The target is a transferrin-binding protein-like solute binding protein from Paracoccus sp.

Target sequence: MACLFVAACGGGGGSSVTPVDPVAPSFNALMAESRAFYGTYAGDGKLSDNLTPQMPVAGNFNYQGTALLWTGDKINNTSLDTPDMDTVVAAGRLSATADIAGNSITGQITDFKSATGQPMVSGSVGVGGTISDNSYIGTPTGQLNIGINRYNVTGGSVIGHFVGDYARGTAGIVAGNLNEGAETFMMTYTGER

Starting nanobody, numbered sequentially along the chain: QVQLQESGGGLVQAGGSLRLSCAASGTPFIIISMGWYRQAPGKEREFVATISDSGGTKYADSVKGRFTISRDNAKNTVYLQMNSLKPEDTAVYYCAVYAIDLSRGYRVADYWGQGTQVTVSS

Predicted starting complex, target first:
């Protein structure tokens, strides 16, 4: 049912009108944003062909973007440079902040939307790491819930890059351990400032 | 790609000990976790032990207290010390590694060894 977006509360006795929260992006909308990033930054097919050639010496940069999740045997068929978009389990939102002079980037992946036929996914995965030139490495953190299963992120690696001029974009891969190695997962993420 | 070399299997009498080794080599990679699985004739492959990059270990109940997993990060090598061996430990033991392959567009995959036979006589 469509909710009227005006303060349509009746007359002087009306309760305060609370704005309706915007509908969160669908899985397909997140996938389209991810594809657009690859169209912009992959050049002739690889993000590694478009790594930031000259990093800024300072700045606090805020990146917004998307993330893609794979689990199980589908992990073996995908990569950061050429993600297998047809086998994504779920997509999420990336928000990250880089402190260039401090050589750090910290981000979170949240708000997952599952592909058709896949279990519901929720949680928060921490990403980022220590910056060296146009790359960074770190350890993922957080929680990932897949269907009825509740997992803690207990280790793994984050490897990321800055892409485009002046670190306009960032992209990275997460290979993670869940519940001390009981399960594994893989994610990619992409974002722009 | 990542290649795994297992060693240390063989024939041993019940109550004896063996130490398995598995060295990872090949293209540049970052190892996330390493472990051992085994498969006895006519049975499905089963989990034995894992060690994560944070140092956490996990063991199957059937080997807990008898087997110890460890790793040497400088050599990218995982070990399985197997003590108090029983005939039911007889199996092909497989090394498994979960890693990021830096040379293949940052691909993540499970890599498996060819297996080493462990036979425990009564």
């Amino acid at each position: 049912m469509a909710c009227l977006f005006v303060a349509a509360c009746g007359g002087g006795g009306g309760s305060s009108v609370t704005p309706v929260d915007p509908v969160a992006p669908s899985f397909n909308a997140l996938m389209a944003e991810s594809r657009a990033f690859y169209g912009t930054y992959a050049g002739d097919g690889k993000l590694s062909d478009n790594l930031t050639p000259q990093m800024p010496v300072a700045g606090n940069f805020n990146y917004q973007g998307t993330a893609l999740l794979w689990t199980g045997d589908k992990i073996n068929n995908t990569s950061l440079d050429t993600p297998d978009m047809d086998t994504v389990v779920a997509a999420g939102r990336l928000s990250a902040t880089a402190d260039i002079a401090g050589n750090s980037i910290t981000g979170q992946i949240t708000d997952f939307k599952s592909a058709t036929g896949q279990p519901m996914v929720s949680g928060s995965v921490g990403v980022g790491g220590t910056i060296s030139d146009n790359s960074y490495i770190g350890t993922p953190t957080g929680q990932l819930n897949i269907g009825i299963n509740r997992y803690n992120v207990t280790g793994g690696s984050v490897i990321g890059h800055f892409v485009g001029d002046y670190a306009r974009g960032t992209a990275g891969i997460v290979a993670g351990n869940l519940n001390e190695g009981a399960e594994t997962f893989m994610m990619t993420y992409t974002g722009e400032r | 790609q990542v290649q795994l070399q297992e060693s240390g299997g063989g024939l041993v009498q019940a109550g004896g000990s063996l130490r398995l080794s598995c060295a990872a080599s090949g293209t540049p990679f970052i190892i996330i976790s390493m472990g051992w699985y085994r498969q006895a004739p006519g049975k499905e492959r089963e989990f034995v032990a894992t060690i994560s990059d944070s140092g956490g270990t996990k063991y199957a109940d059937s080997v807990k207290g008898r087997f110890t997993i460890s790793r040497d990060n400088a050599k990218n090598t995982v070990y399985l010390q197997m003590n108090s061996l029983k005939p039911e430990d007889t199996a092909v033991y497989y090394c498994a590694v979960y890693a990021i392959d830096l040379s293949r567009g940052y691909r993540v995959a499970d890599y498996w060894g060819q297996g080493t036979q462990v036979t425990v006589s009564s």

All structures and binding outcomes here are computed predictions, not measurements.

The first candidate is S52->T + D110->I, and the predicted result is an improvement. In the binder's CDR2, S52 only grazes target N177, whereas T52 packs against N177 and E180, plausibly helped by its extra methyl group. In CDR3, position 110 keeps its hydrogen bond to target N76, which uses the binder's backbone and so survives the change of side chain. Either substitution could supply the gain, and this candidate becomes the parent.

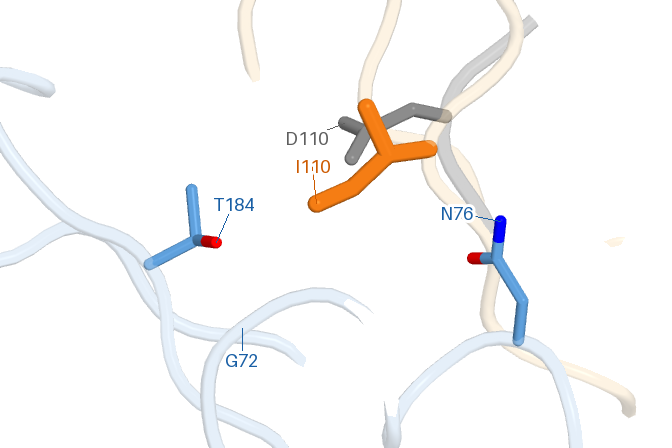
D110->I near target G72, N76 and T184, with the old side chain gray, the new one orange and target residues blue. Dashes in these pictures mark polar contacts in a single prediction; some don't hold up in repeat predictions, and the text doesn't count them.

The T50->H + Y98->A variant is predicted to bind far more weakly than the parent. No reliable pose emerges. In the parent, CDR2 residue T50 rests on target G181, while Y98 in CDR3 packs against target I75, A175, G176 and T184 and hydrogen-bonds to the F185 backbone. Alanine has neither the ring nor the hydroxyl for this job, making it the likelier culprit.

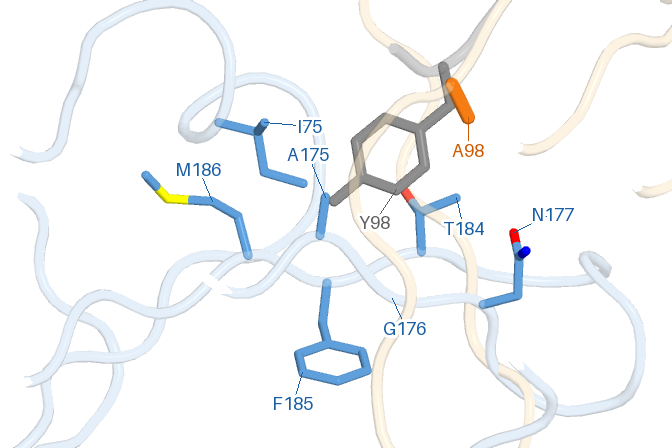
Y98->A laid onto the parent's pose, beside target I75, A175, T184 and F185.

After I30->A + S33->Y, the binder is expected to bind much more loosely. In CDR1, I30 lightly touches target I137, S157 and I159, and S33 hydrogen-bonds to target N177. Neither replacement holds a steady contact. The pose shifts, costing binder I32 its contacts with target A175 and N177, and binder Y98 its bond to F185. Tyrosine may be too large for the serine's place, though the shortened residue 30 could also matter.

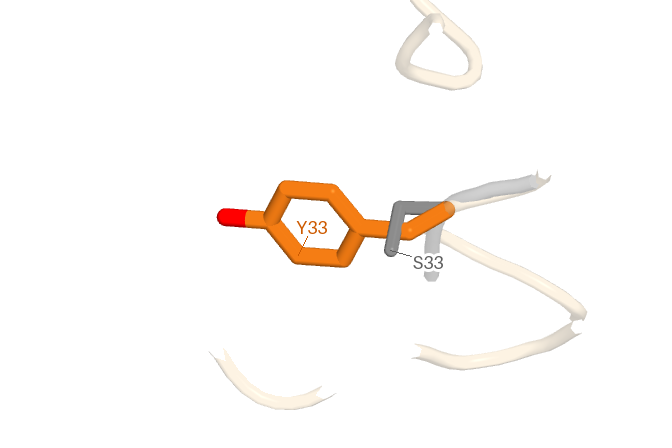
S33->Y with the parent laid onto the new pose, and no target residue near enough to draw.

For D101->E + A109->G, the predicted effect on binding is favorable. The contacts do not explain why: CDR3 residue 101 has no steady partner in either form, and residue 109 brushes target I75 and N76 as before. Glycine might let the loop settle more comfortably, but that is conjecture. Both substitutions pass into the new parent.

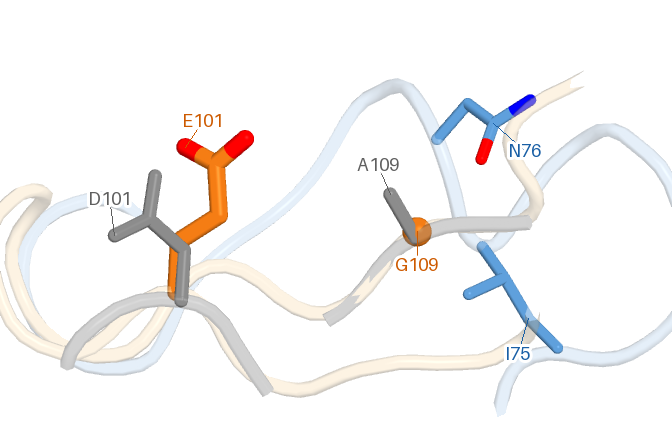
A109->G + D101->E, with target I75 and N76.

With P28->T + K58->N, predicted affinity is essentially unaltered. CDR1 residue 28 makes no lasting contact before or after. In CDR2, K58 packs on target A182, while the shorter N58 skims the stretch from N179 to A182. Binder Y106 also gains a backbone hydrogen bond with target L80. These shifts bring no net advantage, so the parent stays.

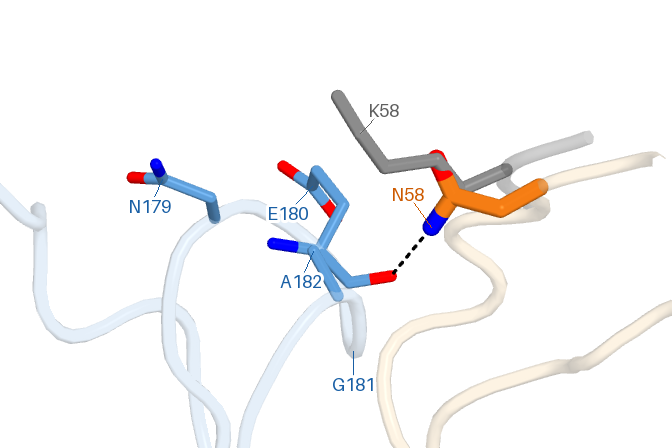
K58->N beside target N179, E180, G181 and A182.

With T50->H + G109->K, the modelled binder appears to hold the target just as tightly. H50 packs on target G181, which T50 only grazes in this parent. K109 packs on target N77, and binder R107 gains a hydrogen bond to the same residue. Neither substitution is kept, but the tolerance of histidine here points to Y98->A as the cause of the earlier collapse.

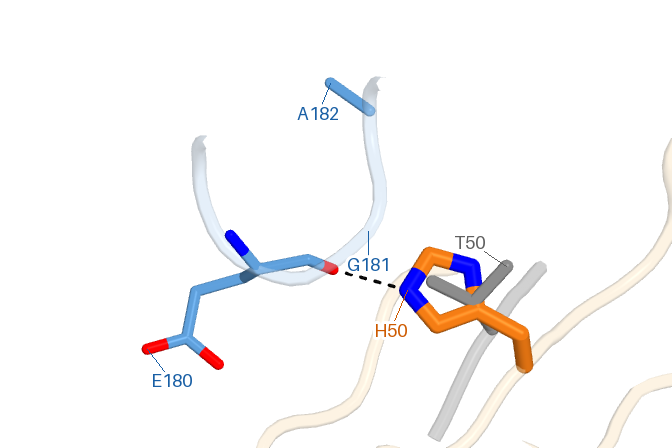
T50->H next to target E180, G181 and A182.

The prediction for K58->N + R104->S is an improvement. N58 again trades packing on target A182 for light contact along that edge. In CDR3, R104 has no steady partner, while S104 just reaches target S79. Since K58->N was part of a neutral pair, removing a long, charged, unengaged arginine may be what helps, although neither change is tested alone. This candidate is the new parent.

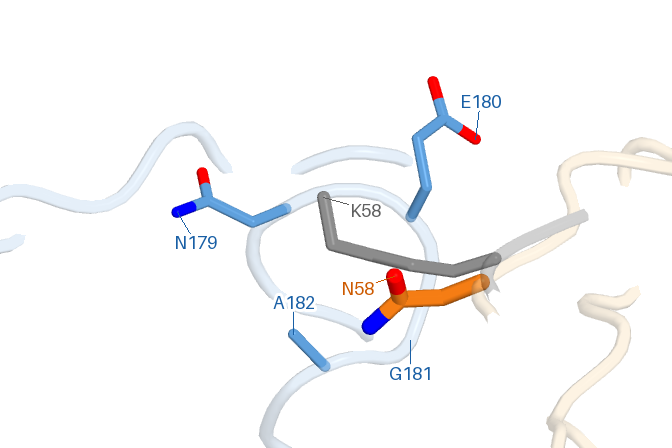
K58->N and the target segment from N179 to A182.

The G105->F + G109->F variant is expected to bind on par with the parent. In CDR3, G105 forms backbone-to-backbone hydrogen bonds with target L80 and D81. F105 keeps the L80 bond, loses the D81 bond, and packs against target L47, S48, L51, L80, D81 and H161. F109 packs on target N77. The added packing may merely offset lost bonding or flexibility, so more contact need not mean a better design. The parent is retained.

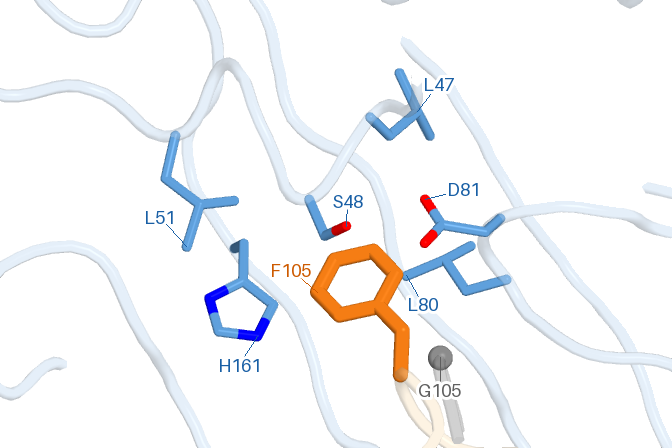
G105->F among target L47, S48, L51, L80, D81 and H161.

After P28->S + I110->Q, the binder is predicted to bind more loosely. Residue 28 still has no steady contact, and Q110 keeps the backbone bond to target N76, so the contacts offer no clear cause. Isoleucine arrived at 110 in a favorable pair and leaves in an unfavorable one, which hints that a nonpolar side chain suits the position better than aspartate or glutamine.

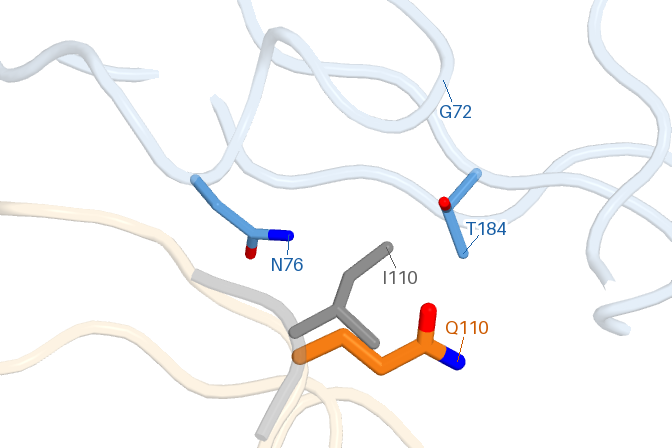
I110->Q near target G72, N76 and T184.

For Y98->W + I100->W, the computed effect on binding is strongly unfavorable. W98 still packs on target A175 and T184 but loses I75 and the hydrogen bond to F185. Its CDR3 neighbor W100 stays on target I159 and exchanges A175 for I173. The pose shifts, pulling binder I32 and T52 off target N177 despite new packing elsewhere. The larger rings probably cannot both fit against these strands while the other loops stay seated.

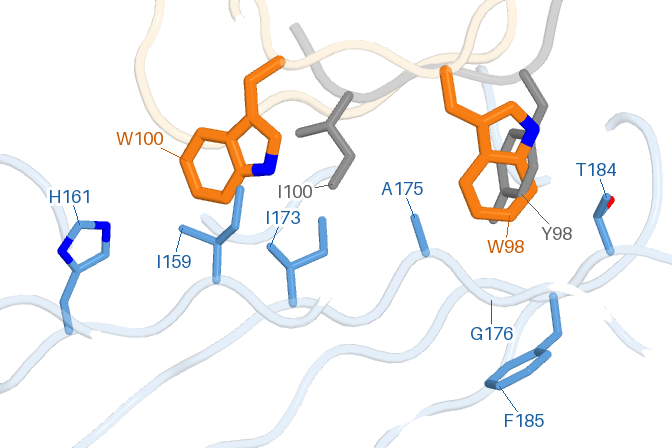
Y98->W + I100->W against target I159, I173, A175, T184 and F185.

With D53->T + Y98->H, predicted affinity is severely compromised. In CDR2, D53 hydrogen-bonds to the backbone of target G156, while T53 finds no steady partner. H98 retains packing on target A175 and T184 but gives up I75 and the F185 bond. Histidine, like tryptophan, is aromatic, yet neither seems to reproduce the placement of tyrosine's hydroxyl. The losses at 53 and 98 may both contribute.

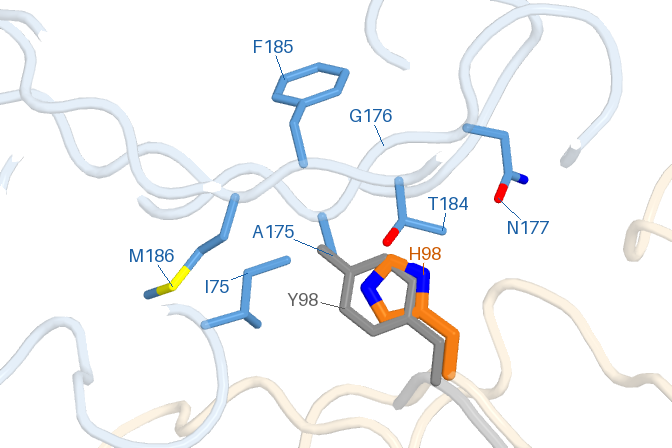
Y98->H beside target I75, A175, T184 and F185.

With I32->Q + D53->Y, the modelled binder appears to hold the target far less tightly. In CDR1, I32 packs on target G156, S157, A175 and G176. Q32 keeps the backbone bond to N177 and adds hydrogen bonds to S157, but its packing shrinks to G156 and A175. Y53 loses the bond to target G156. The new polar contacts presumably cannot repay the loss of snug nonpolar packing and the aspartate's bond.

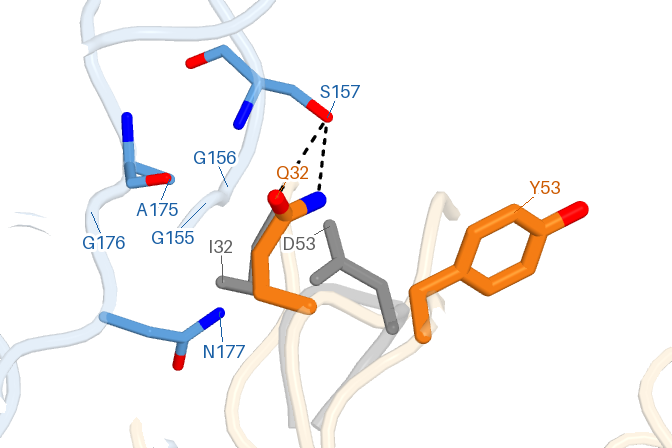
I32->Q + D53->Y near target G156, S157, A175, G176 and N177.

The forecast for Y98->L + G109->P is a major setback. The binder has no dependable pose. Leucine is hydrophobic but cannot make Y98's side-chain bond to target F185. Proline, replacing a glycine that only brushes target N76, may also strain CDR3. Position 109 has accepted lysine and phenylalanine, but those do not restrict the backbone as proline does, so both substitutions remain suspect.

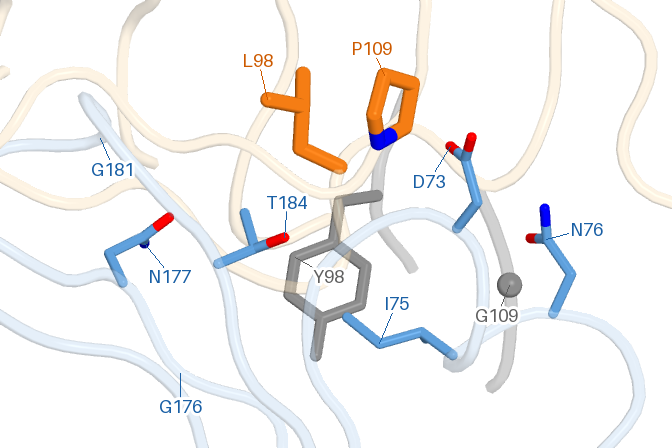
Y98->L + G109->P laid onto the parent's pose, near target I75, N76, G176 and T184.

The N58->F + E101->D variant is expected to bind more weakly than the parent. F58 turns a glancing contact into packing on target G181 and A182, while D101, like E101, has no steady partner. No lost interaction accounts for the decline. The ring may suit this largely polar edge poorly, or the return to aspartate may undo part of an earlier gain.

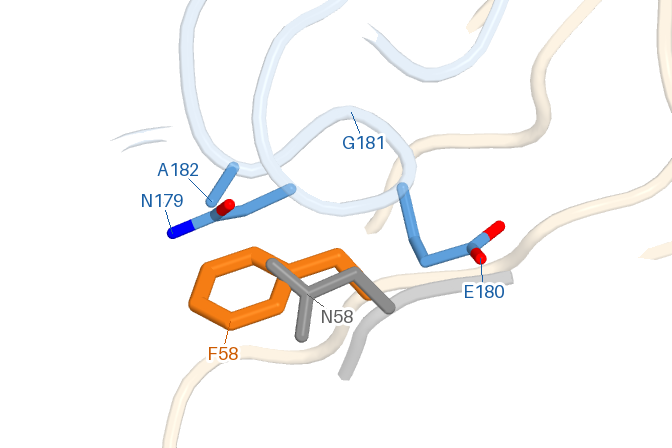
N58->F beside target N179, E180, G181 and A182.

After S104->R + Y106->G, the binder is predicted to bind less tightly. In CDR3, Y106 packs on target L80, I159, H161 and I173 and hydrogen-bonds to H161. Glycine leaves only a backbone bond with L80. The restored R104 now bonds to the backbone of target S48, and binder R107 picks up contacts with target T78 and S79. These probably cannot replace a ring covering a mostly hydrophobic patch, though the arginine may carry its own cost.

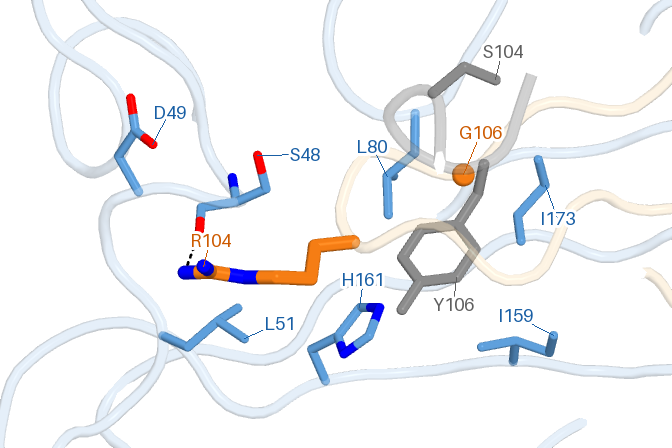
Y106->G + S104->R with target S48, L80, I159, H161 and I173.

For T52->N + D53->S, the predicted effect on binding is unfavorable. N52 gives up packing on target N177 and E180 for a hydrogen bond to the T154 backbone. S53 merely grazes target G156. Serine, threonine and tyrosine have now all failed to keep aspartate's bond there, suggesting that a hydroxyl cannot stand in for its carboxylate.

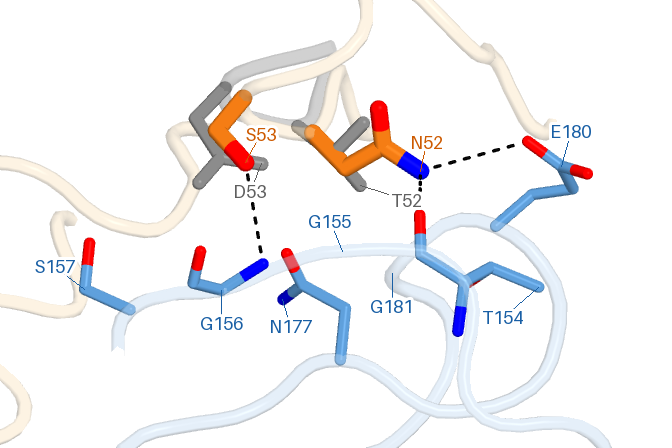
T52->N + D53->S near target T154, G156, N177 and E180.

With I32->V + G109->A, predicted affinity is badly compromised. No convincing pose is found. Alanine occupied 109 in earlier designs that docked, so suspicion falls mainly on valine. It is only one carbon smaller than isoleucine, but that carbon may be needed to fill the space over target G156, S157, A175 and G176.

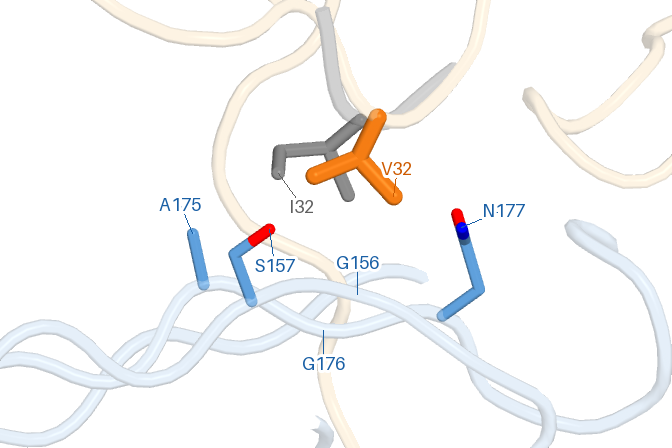
I32->V laid onto the parent's pose, beside target G156, S157, A175, G176 and N177.

The best design overall carries S52->T + K58->N + D101->E + R104->S + A109->G + D110->I. It has a confidently modelled interface and is predicted to bind far better than the starting nanobody.

Final sequence: QVQLQESGGGLVQAGGSLRLSCAASGTPFIIISMGWYRQAPGKEREFVATITDSGGTNYADSVKGRFTISRDNAKNTVYLQMNSLKPEDTAVYYCAVYAIELSSGYRVGIYWGQGTQVTVSS

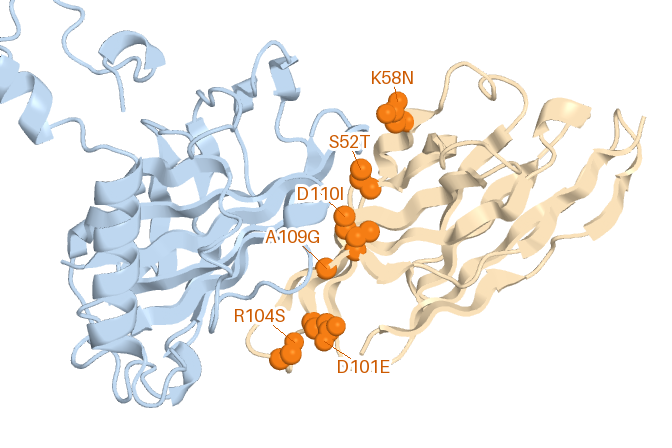
The final complex, with the target pale blue, the binder pale orange and side chains that differ from the start as orange spheres.

The predictions favor a binder that covers the target's exposed strands with closely fitted hydrophobic side chains. Binder I32 lies over target G156, S157, A175 and G176, binder I100 over I159 and A175, and binder V108 over I75, I173, A175 and M186. Tyrosine is favored at 98 and 106, where it combines packing with hydrogen bonds to target F185 and H161, respectively. Around this core, the models favor a small polar S33 and a compact T52 against target N177, and D53 bonding to the G156 backbone. The binder's backbone at 105, 108 and 110 engages the target loop running from N76 to D81.

Because substitutions come in pairs, individual preferences remain inferences. The predicted gains come from the margins of the interface, with the core left intact, and positions 50, 105 and 109 can accept larger side chains without evident benefit. The predictions argue against replacing Y98 or D53, shortening I32 or making it polar, stripping the ring from Y106, and crowding positions 33 or 100. They also give no reason to value added contacts that displace well-fitted ones.